# Swapping side chains on a minibinder against a bacterial kinase

The target, a serine/threonine protein kinase from Cystobacterineae (possibly just one domain of it): MLPMNATRLPSLVLISCLGFGCTASGVSIRPDGGPGPQPCSEKALEAMKILQLRPGDSSSAEIDANQSHQQGITVNDGPVESYLTEDLGPLSPVTRLYGQIWTGGPNVVIRYYEARPPDGETIPICAVARLGRGGLLKKPGPRPGSAVLEFSRTGIYIVDSFR

The starting binder, 91 residues long: GSSPSERAAARVREELKRALTRFYFLYMRLKERKERRGDTSNAAEIAADKAAFLQVRSEFYAVSPGDLEANAELLRRVRALIRRVRGYLAQ

Computed backbone of the complex, before any changes:
């Protein structure tokens, strides 16, 4: 019943997407501005099982590959490229981590979906940035959708879902 | 500061990590190809090779990164498994 005709369907879809937050990310936003729960992809769970990257396995990373070795970095909502500074199982230092940043909640949230070891092949993963008591504490950034972090480095933790 | 023996162990450990990820990519390529083709050949052998790989992964966590001899043995085992997967892919 929903698709009546081409002309009406495009209009209804546009209105509905605006009302339901149909963003490119597909991740809901909590009332506090942080990202909502998100499952790990089936490919990521399979890869992590084969490589034995287990929930709770941890390492360290520079958050922004272009701002390494800095105190006080500015981060923005959207894609992020980080790199490991220690081993994470078979993933050596300078493995690139690709993910997404959300700055709108009480803390900065970073979720990583892919890793690329120095030999250049991409592995699907699920990992989060965490420092201190479980979050990346922030100061207001210079513009909406940005935040300032005191440290350029973070803990990296393998997870089996994003909470 | 590190000794020559520590540097040799570090090099072997890095090679082992690269081999572990290389096996993963080859195994996944093999698995996807066999699924796409409906090909069940070598299924028992491939399952045994995956199990052997998972055993190396388990030992990798237990072995000290500085233990040159143990890491070299793990590397030899993974390289043998890589050759087996390449053999299946060549069929």
């Amino acid at each position: 019943m929903l698709p009546m005709n081409a002309t009406r369907l495009p209009s209804l879809v546009l209105i509905s997407c605006l009302g339901f937050g149909c963003t490119a990310s597909g991740v809901s936003i909590r009332p506090d501005g942080g990202p909502g729960p998100q499952p790990c992809s089936e490919k990521a769970l399979e890869a992590m099982k084969i490589l034995q990257l287990r929930p709770g396995d941890s390492s360290s990373a520079e958050i922004d590959a272009n701002q390494s070795h800095q105190q006080g970095i500015t981060v923005n909502d959207g894609p992020v490229e980080s790199y490991l500074t220690e081993d994470l199982g078979p993933l050596s230092p300078v493995t690139r981590l690709y993910g997404q940043i959300w700055t709108g909640g009480p803390n900065v949230v970073i979720r990583y979906y892919e890793a690329r070891p120095p030999d250049g092949e991409t592995i699907p993963i699920c990992a989060v940035a965490r420092l201190g008591r479980g979050g990346l504490l922030k100061k207001p950034g210079p513009r909406p959708g940005s935040a300032v972090l005191e440290f350029s480095r973070t803990g990296i933790y393998i997870v089996d879902s994003f909470r | 500061g590190s000794s020559p023996s520590e540097r040799a162990a570090a090099r072997v450990r890095e090679e082992l990590k690269r081999a572990l990820t290389r096996f993963y990519f080859l195994y996944m390529r093999l698995k996807e190809r066999k699924e796409r083709r409906g090909d069940t050949s070598n299924a028992a052998e491939i399952a045994a090779d995956k199990a052997a790989f998972l055993q190396v992964r388990s030992e990798f966590y237990a072995v000290s990164p500085g233990d040159l001899e143990a890491n070299a043995e793990l590397l030899r085992r993974v390289r043998a498994l890589i050759r087996r997967v390449r053999g299946y892919l060549a069929q």

No binding measurements enter this account: every structure and every outcome is a prediction.

The site on the target combines a helical stretch, including K43, E46, A47, I50 and L51, with loops carrying Q52, D87 to P93 and P117 to P124. The binder meets it with two helices: the first supplies the contacts from E14 to E32, the second those from F53 to Y61. Each mutant is made from the best design so far, the incumbent, and judged against it.

## L20->R

The predicted call on L20->R is that it greatly reduces binding. The binder's L20 rests against the target's P90, a nonpolar ring with no charge to offer an arginine. The mutant cannot be placed reliably on the target, plausibly because a long, charged side chain suits this spot poorly. The starting design remains the incumbent.

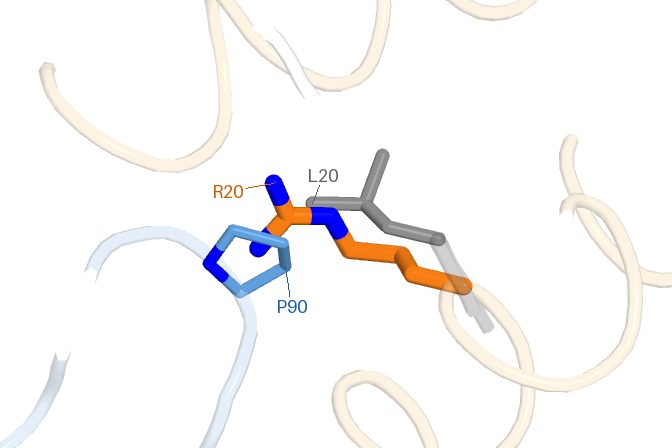
L20->R near the target's P90, with the old side chain in gray, the new one in orange and target residues in blue. These views use one predicted model apiece and draw its polar contacts as dashes; a bond that most other predictions lack is treated as absent in the text.

## E14->Q and F25->L

The modelled effect of E14->Q with F25->L on binding is negative. In the incumbent, E14 hydrogen bonds to the target's S92 while lying near the like-charged D87, and F25 covers the target's E121, T122 and I123. Glutamine would ease the repulsion, while leucine offers less surface than a ring. With no dependable model of the complex, neither swap can be singled out, and both are dropped.

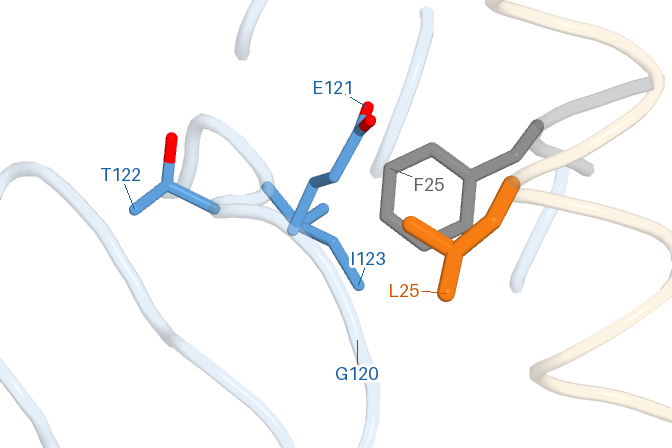
F25->L beside the target's G120, E121, T122 and I123.

## R18->Q and F25->Y

Carrying R18->Q and F25->Y, the binder is predicted to hold the target more strongly than the incumbent does. R18 has no lasting contact, whereas Q18 grazes the target's D119. Y25 gives up the target's T122, stays against E121 and I123, and adds a hydrogen bond to the E121 backbone. Tyrosine can supply a ring and a polar tip together, which may help, but the swaps share the credit. This mutant becomes the incumbent.

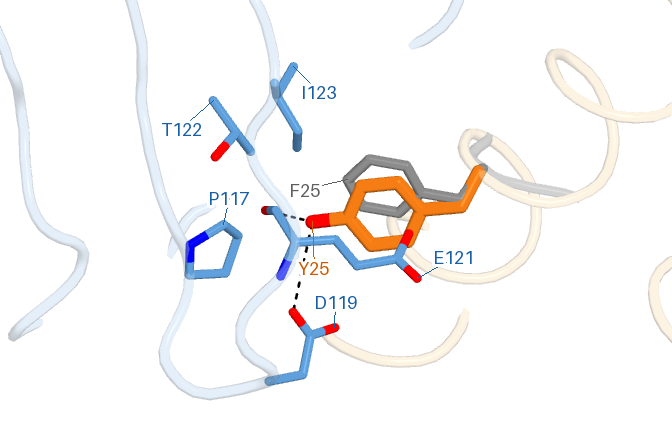
F25->Y with the target's P117, D119, E121, T122 and I123.

## K17->D

K17->D probably makes no real difference to predicted affinity. The binder's K17 forms a salt bridge with the target's D87, hydrogen bonds to S92 and leans on P90. Aspartate reverses the charge, and the binder adopts a different pose in which D17 pairs with the target's R133. A similar outcome can thus hide a different interface, so this does not show that lysine is dispensable in the original pose. K17 stays.

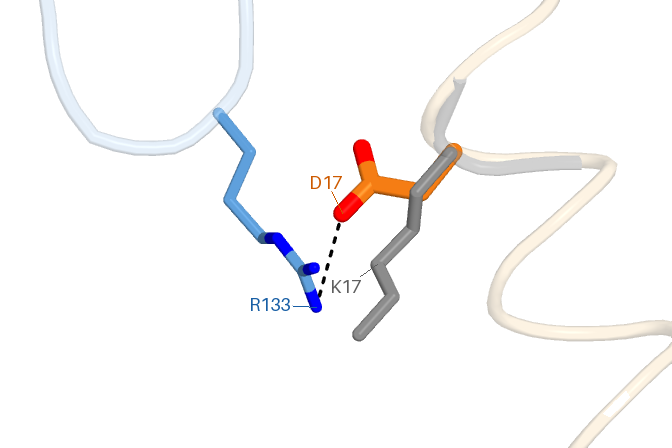
K17->D and the target's R133, with the old binder laid onto the new pose.

## K17->T

For K17->T, the prediction is sharply reduced binding. No convincing pose emerges. Short, neutral threonine can form neither lysine's salt bridge to the target's D87 nor aspartate's to R133, which may leave both arrangements unsupported. The incumbent stands.

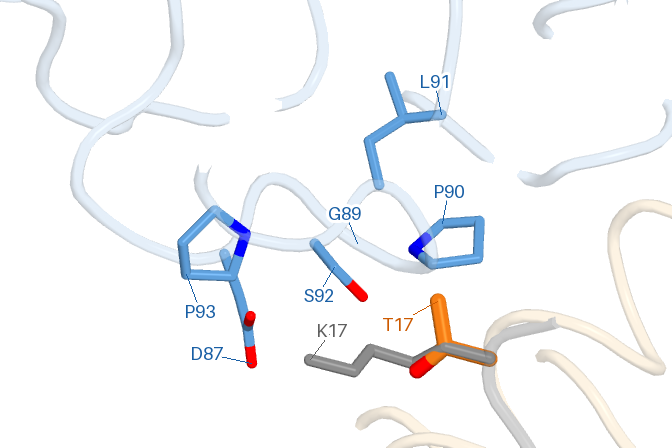
K17->T near the target's D87, P90 and S92, with the mutant laid onto the earlier design's pose.

## E14->D and F60->L

The computed effect of E14->D with F60->L is strongly negative. The binder's E14 reaches the target's S92, and F60, on the second helix, lies across the target's G89 and P90. Aspartate shortens the reach, and leucine removes a flat face well suited to glycine and proline. Either could matter, but the mutant's placement is too uncertain to say. Neither is kept.

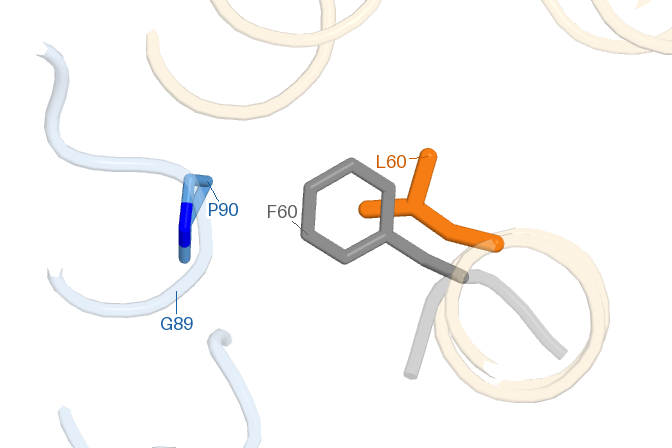
F60->L beside the target's G89 and P90.

## Y25->R

With Y25->R, the modelled interaction roughly matches the incumbent's. R25 still lies along the target's E121 and now forms a salt bridge with it, but loses tyrosine's backbone hydrogen bond and its contact with the target's I123. The gain and the losses seem to cancel, and Y25 is retained.

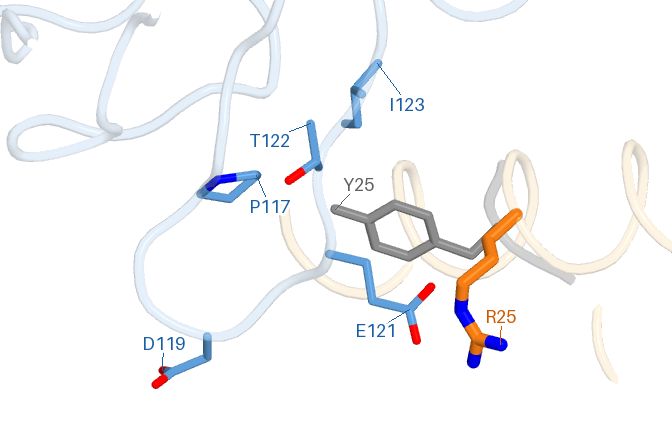
Y25->R with the target's P117, D119, E121, T122 and I123.

## S58->L

S58->L looks like a loss in predicted affinity. The binder's S58 only brushes the target's Q52, while L58 presses against it. More contact need not be better: a greasy side chain may be a poor neighbor for a polar amide, although the contacts alone do not explain the decline. Serine stays.

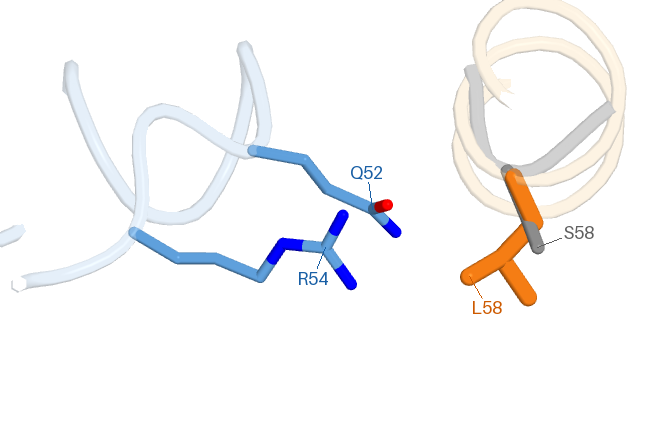
S58->L near the target's Q52 and R54.

## E14->D and F53->P

The call on E14->D with F53->P is a large drop in predicted binding, and the mutant finds no trustworthy pose. E14's hydrogen bond to the target's S92 is again at risk. Proline removes the ring that F53 sets against the target's I50 and, lacking a backbone NH, could distort the second helix. The two effects cannot be separated, and the incumbent is unchanged.

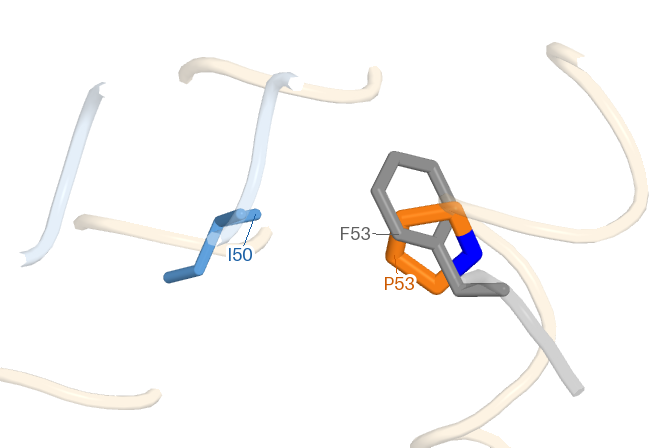
F53->P beside the target's I50.

## Y24->H and L54->A

Together, Y24->H and L54->A have a strongly negative effect on modelled binding. The binder's Y24 nestles among the target's A47, I50, L51 and I123, while L54 touches I50 and makes a backbone hydrogen bond with Q52. Both swaps remove hydrophobic surface from the same patch, a plausible reason why no reliable complex appears, though their shares are unknown. Both are discarded.

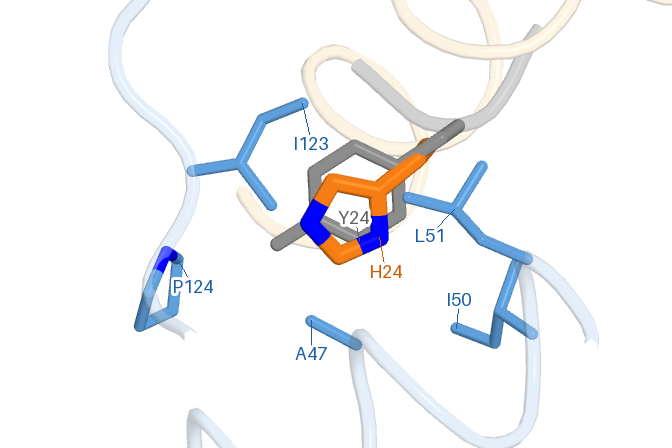
Y24->H among the target's A47, I50, L51, I123 and P124.

## E14->A and S58->H

Carrying E14->A and S58->H, the binder is expected to interact far more weakly than the incumbent, and its position is unresolved. Alanine cannot make E14's side-chain hydrogen bond to the target's S92, and histidine puts a ring where serine just skims the target's Q52. The second swap recalls the added bulk of S58->L, but either could be responsible. The incumbent holds.

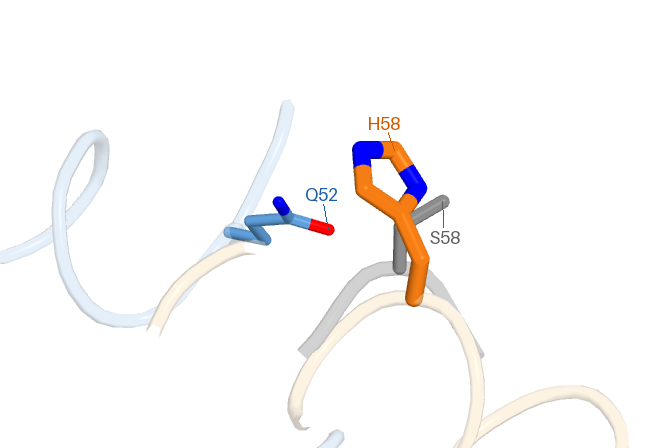
S58->H next to the target's Q52.

## L20->I

L20->I reads as a large gain in predicted affinity. Like leucine, I20 sits against the target's P90, and the binder's neighboring T21 actually loses its contact with that proline. Isoleucine is just as nonpolar but branches nearer the backbone, so it may fit better, though the contacts do not account for so large a change. This mutant is the new incumbent.

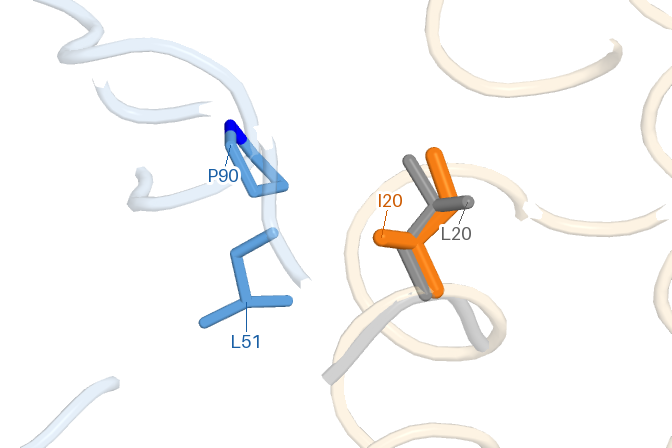
L20->I with the target's L51 and P90.

## F53->D

The predicted verdict on F53->D is much weaker binding. D53 gives up phenylalanine's contact with the target's I50 and hydrogen bonds to Q52 instead. The interface shifts around it: the binder's I20 and T21 reach the target's L51, and F23 reaches I50. Meanwhile, the binder's L54 loses both I50 and Q52, and R57 loses its bond to the L51 backbone. New polar contacts apparently cannot replace the second helix's hydrophobic grip. F53 stays.

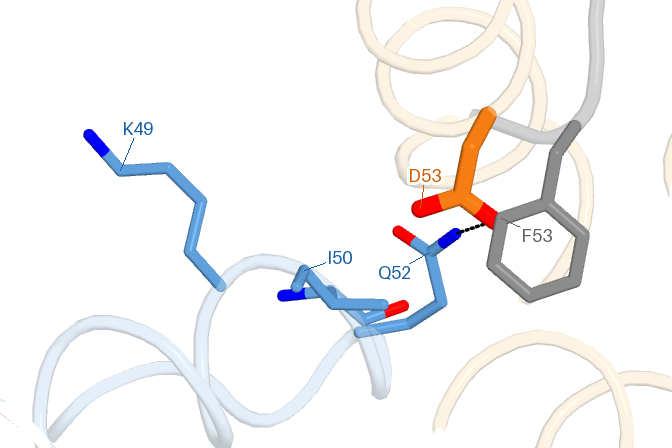
F53->D near the target's K49, I50 and Q52.

## K17->S

The computed effect of K17->S on binding is heavily negative. Serine has neither the length to lie along the target's D87 and P90 nor the charge for a salt bridge. As with threonine, no credible pose is found, suggesting that a small hydroxyl cannot stand in for a charge here. Lysine is kept.

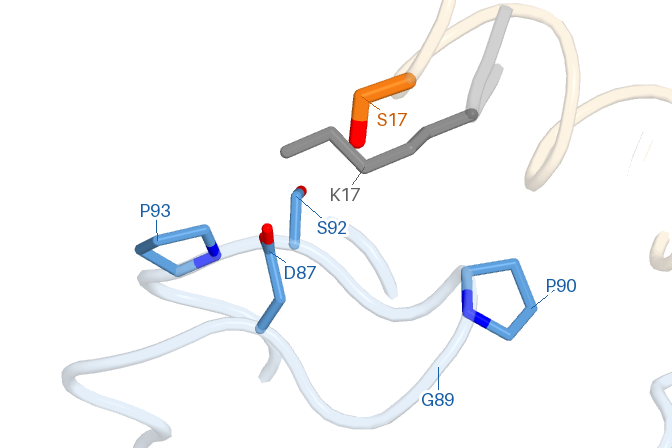
K17->S near the target's D87, G89, P90, S92 and P93.

## S5->E

With S5->E, the binder's predicted hold is about equal to the incumbent's. Position 5 lies near the start of the first helix, and neither serine nor glutamate has a persistent partner on the target. The added charge seems to have nothing to act on, and the swap is not adopted.

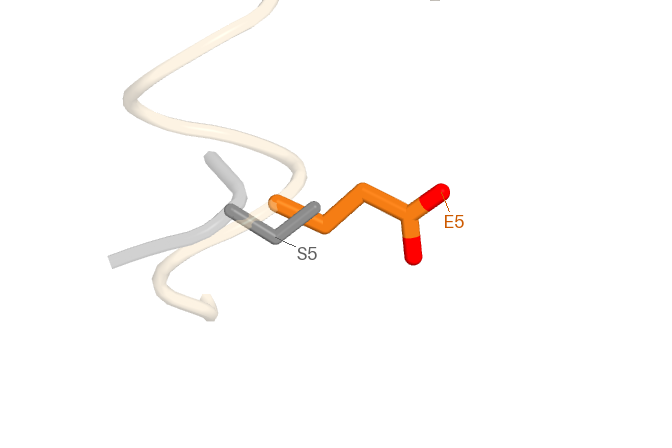
S5->E, with no target residue close enough to be drawn.

## A19->G

A19->G probably brings a gain in modelled affinity. Neither residue makes steady contact with the target, yet the interface changes. The binder's T21 regains the target's P90 and adds P117, and R57 gains a hydrogen bond to the K49 backbone. In exchange, the binder's Y25 loses I123 and its bond to the E121 backbone, and L54 loses its bond to Q52. Glycine usually destabilizes a helix, but here its flexibility might let the binder settle differently. The mutant becomes the incumbent.

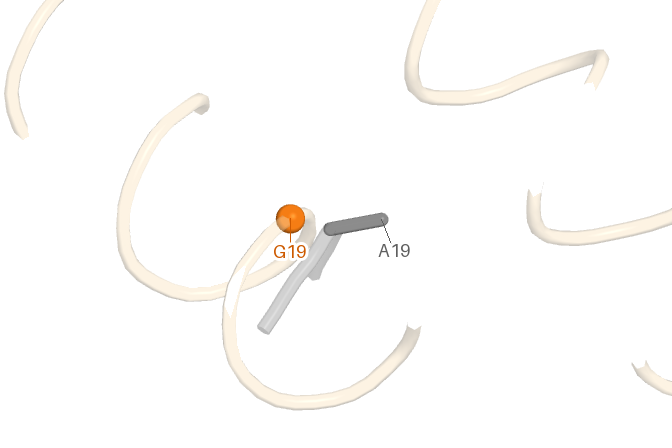
A19->G, with no target residue near enough to be shown.

## What this target wants

The best design carries R18->Q, A19->G, L20->I and F25->Y, and is predicted to bind far better than the start, with a confidently modelled interface.

Its sequence: GSSPSERAAARVREELKQGITRFYYLYMRLKERKERRGDTSNAAEIAADKAAFLQVRSEFYAVSPGDLEANAELLRRVRALIRRVRGYLAQ

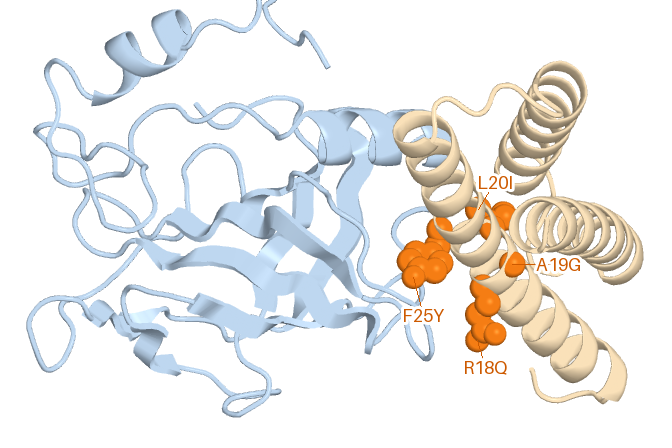
The whole final complex, target in pale blue and binder in pale orange, with side chains that differ from the start as orange spheres.

The predictions favor nonpolar cover for two patches. Around the target's I50, the binder uses Y24, F53 and L54, and aspartate at 53 is costly. Around the target's P90, it uses I20, T21 and F60, with isoleucine much preferred at 20 and arginine to be avoided. Y24, L54 and F60 change only in paired swaps, so their individual importance is less certain.

Polar contacts surround these patches. In this pose, the predictions favor lysine at binder position 17, facing the target's D87 and S92, and disfavor serine or threonine. Every mutant altering the binder's E14 fares worse, though always with a second swap. The binder's K31 and E32 pair with the target's E46 and K43, while R57 and Y61 hydrogen bond to the target's backbone between K49 and Q52; these four remain untested.

Finally, the predictions accept tyrosine or arginine at binder position 25, beside the target's E121, and favor glycine over alanine at 19. At 58, they favor keeping the small serine and avoiding added bulk against the target's Q52.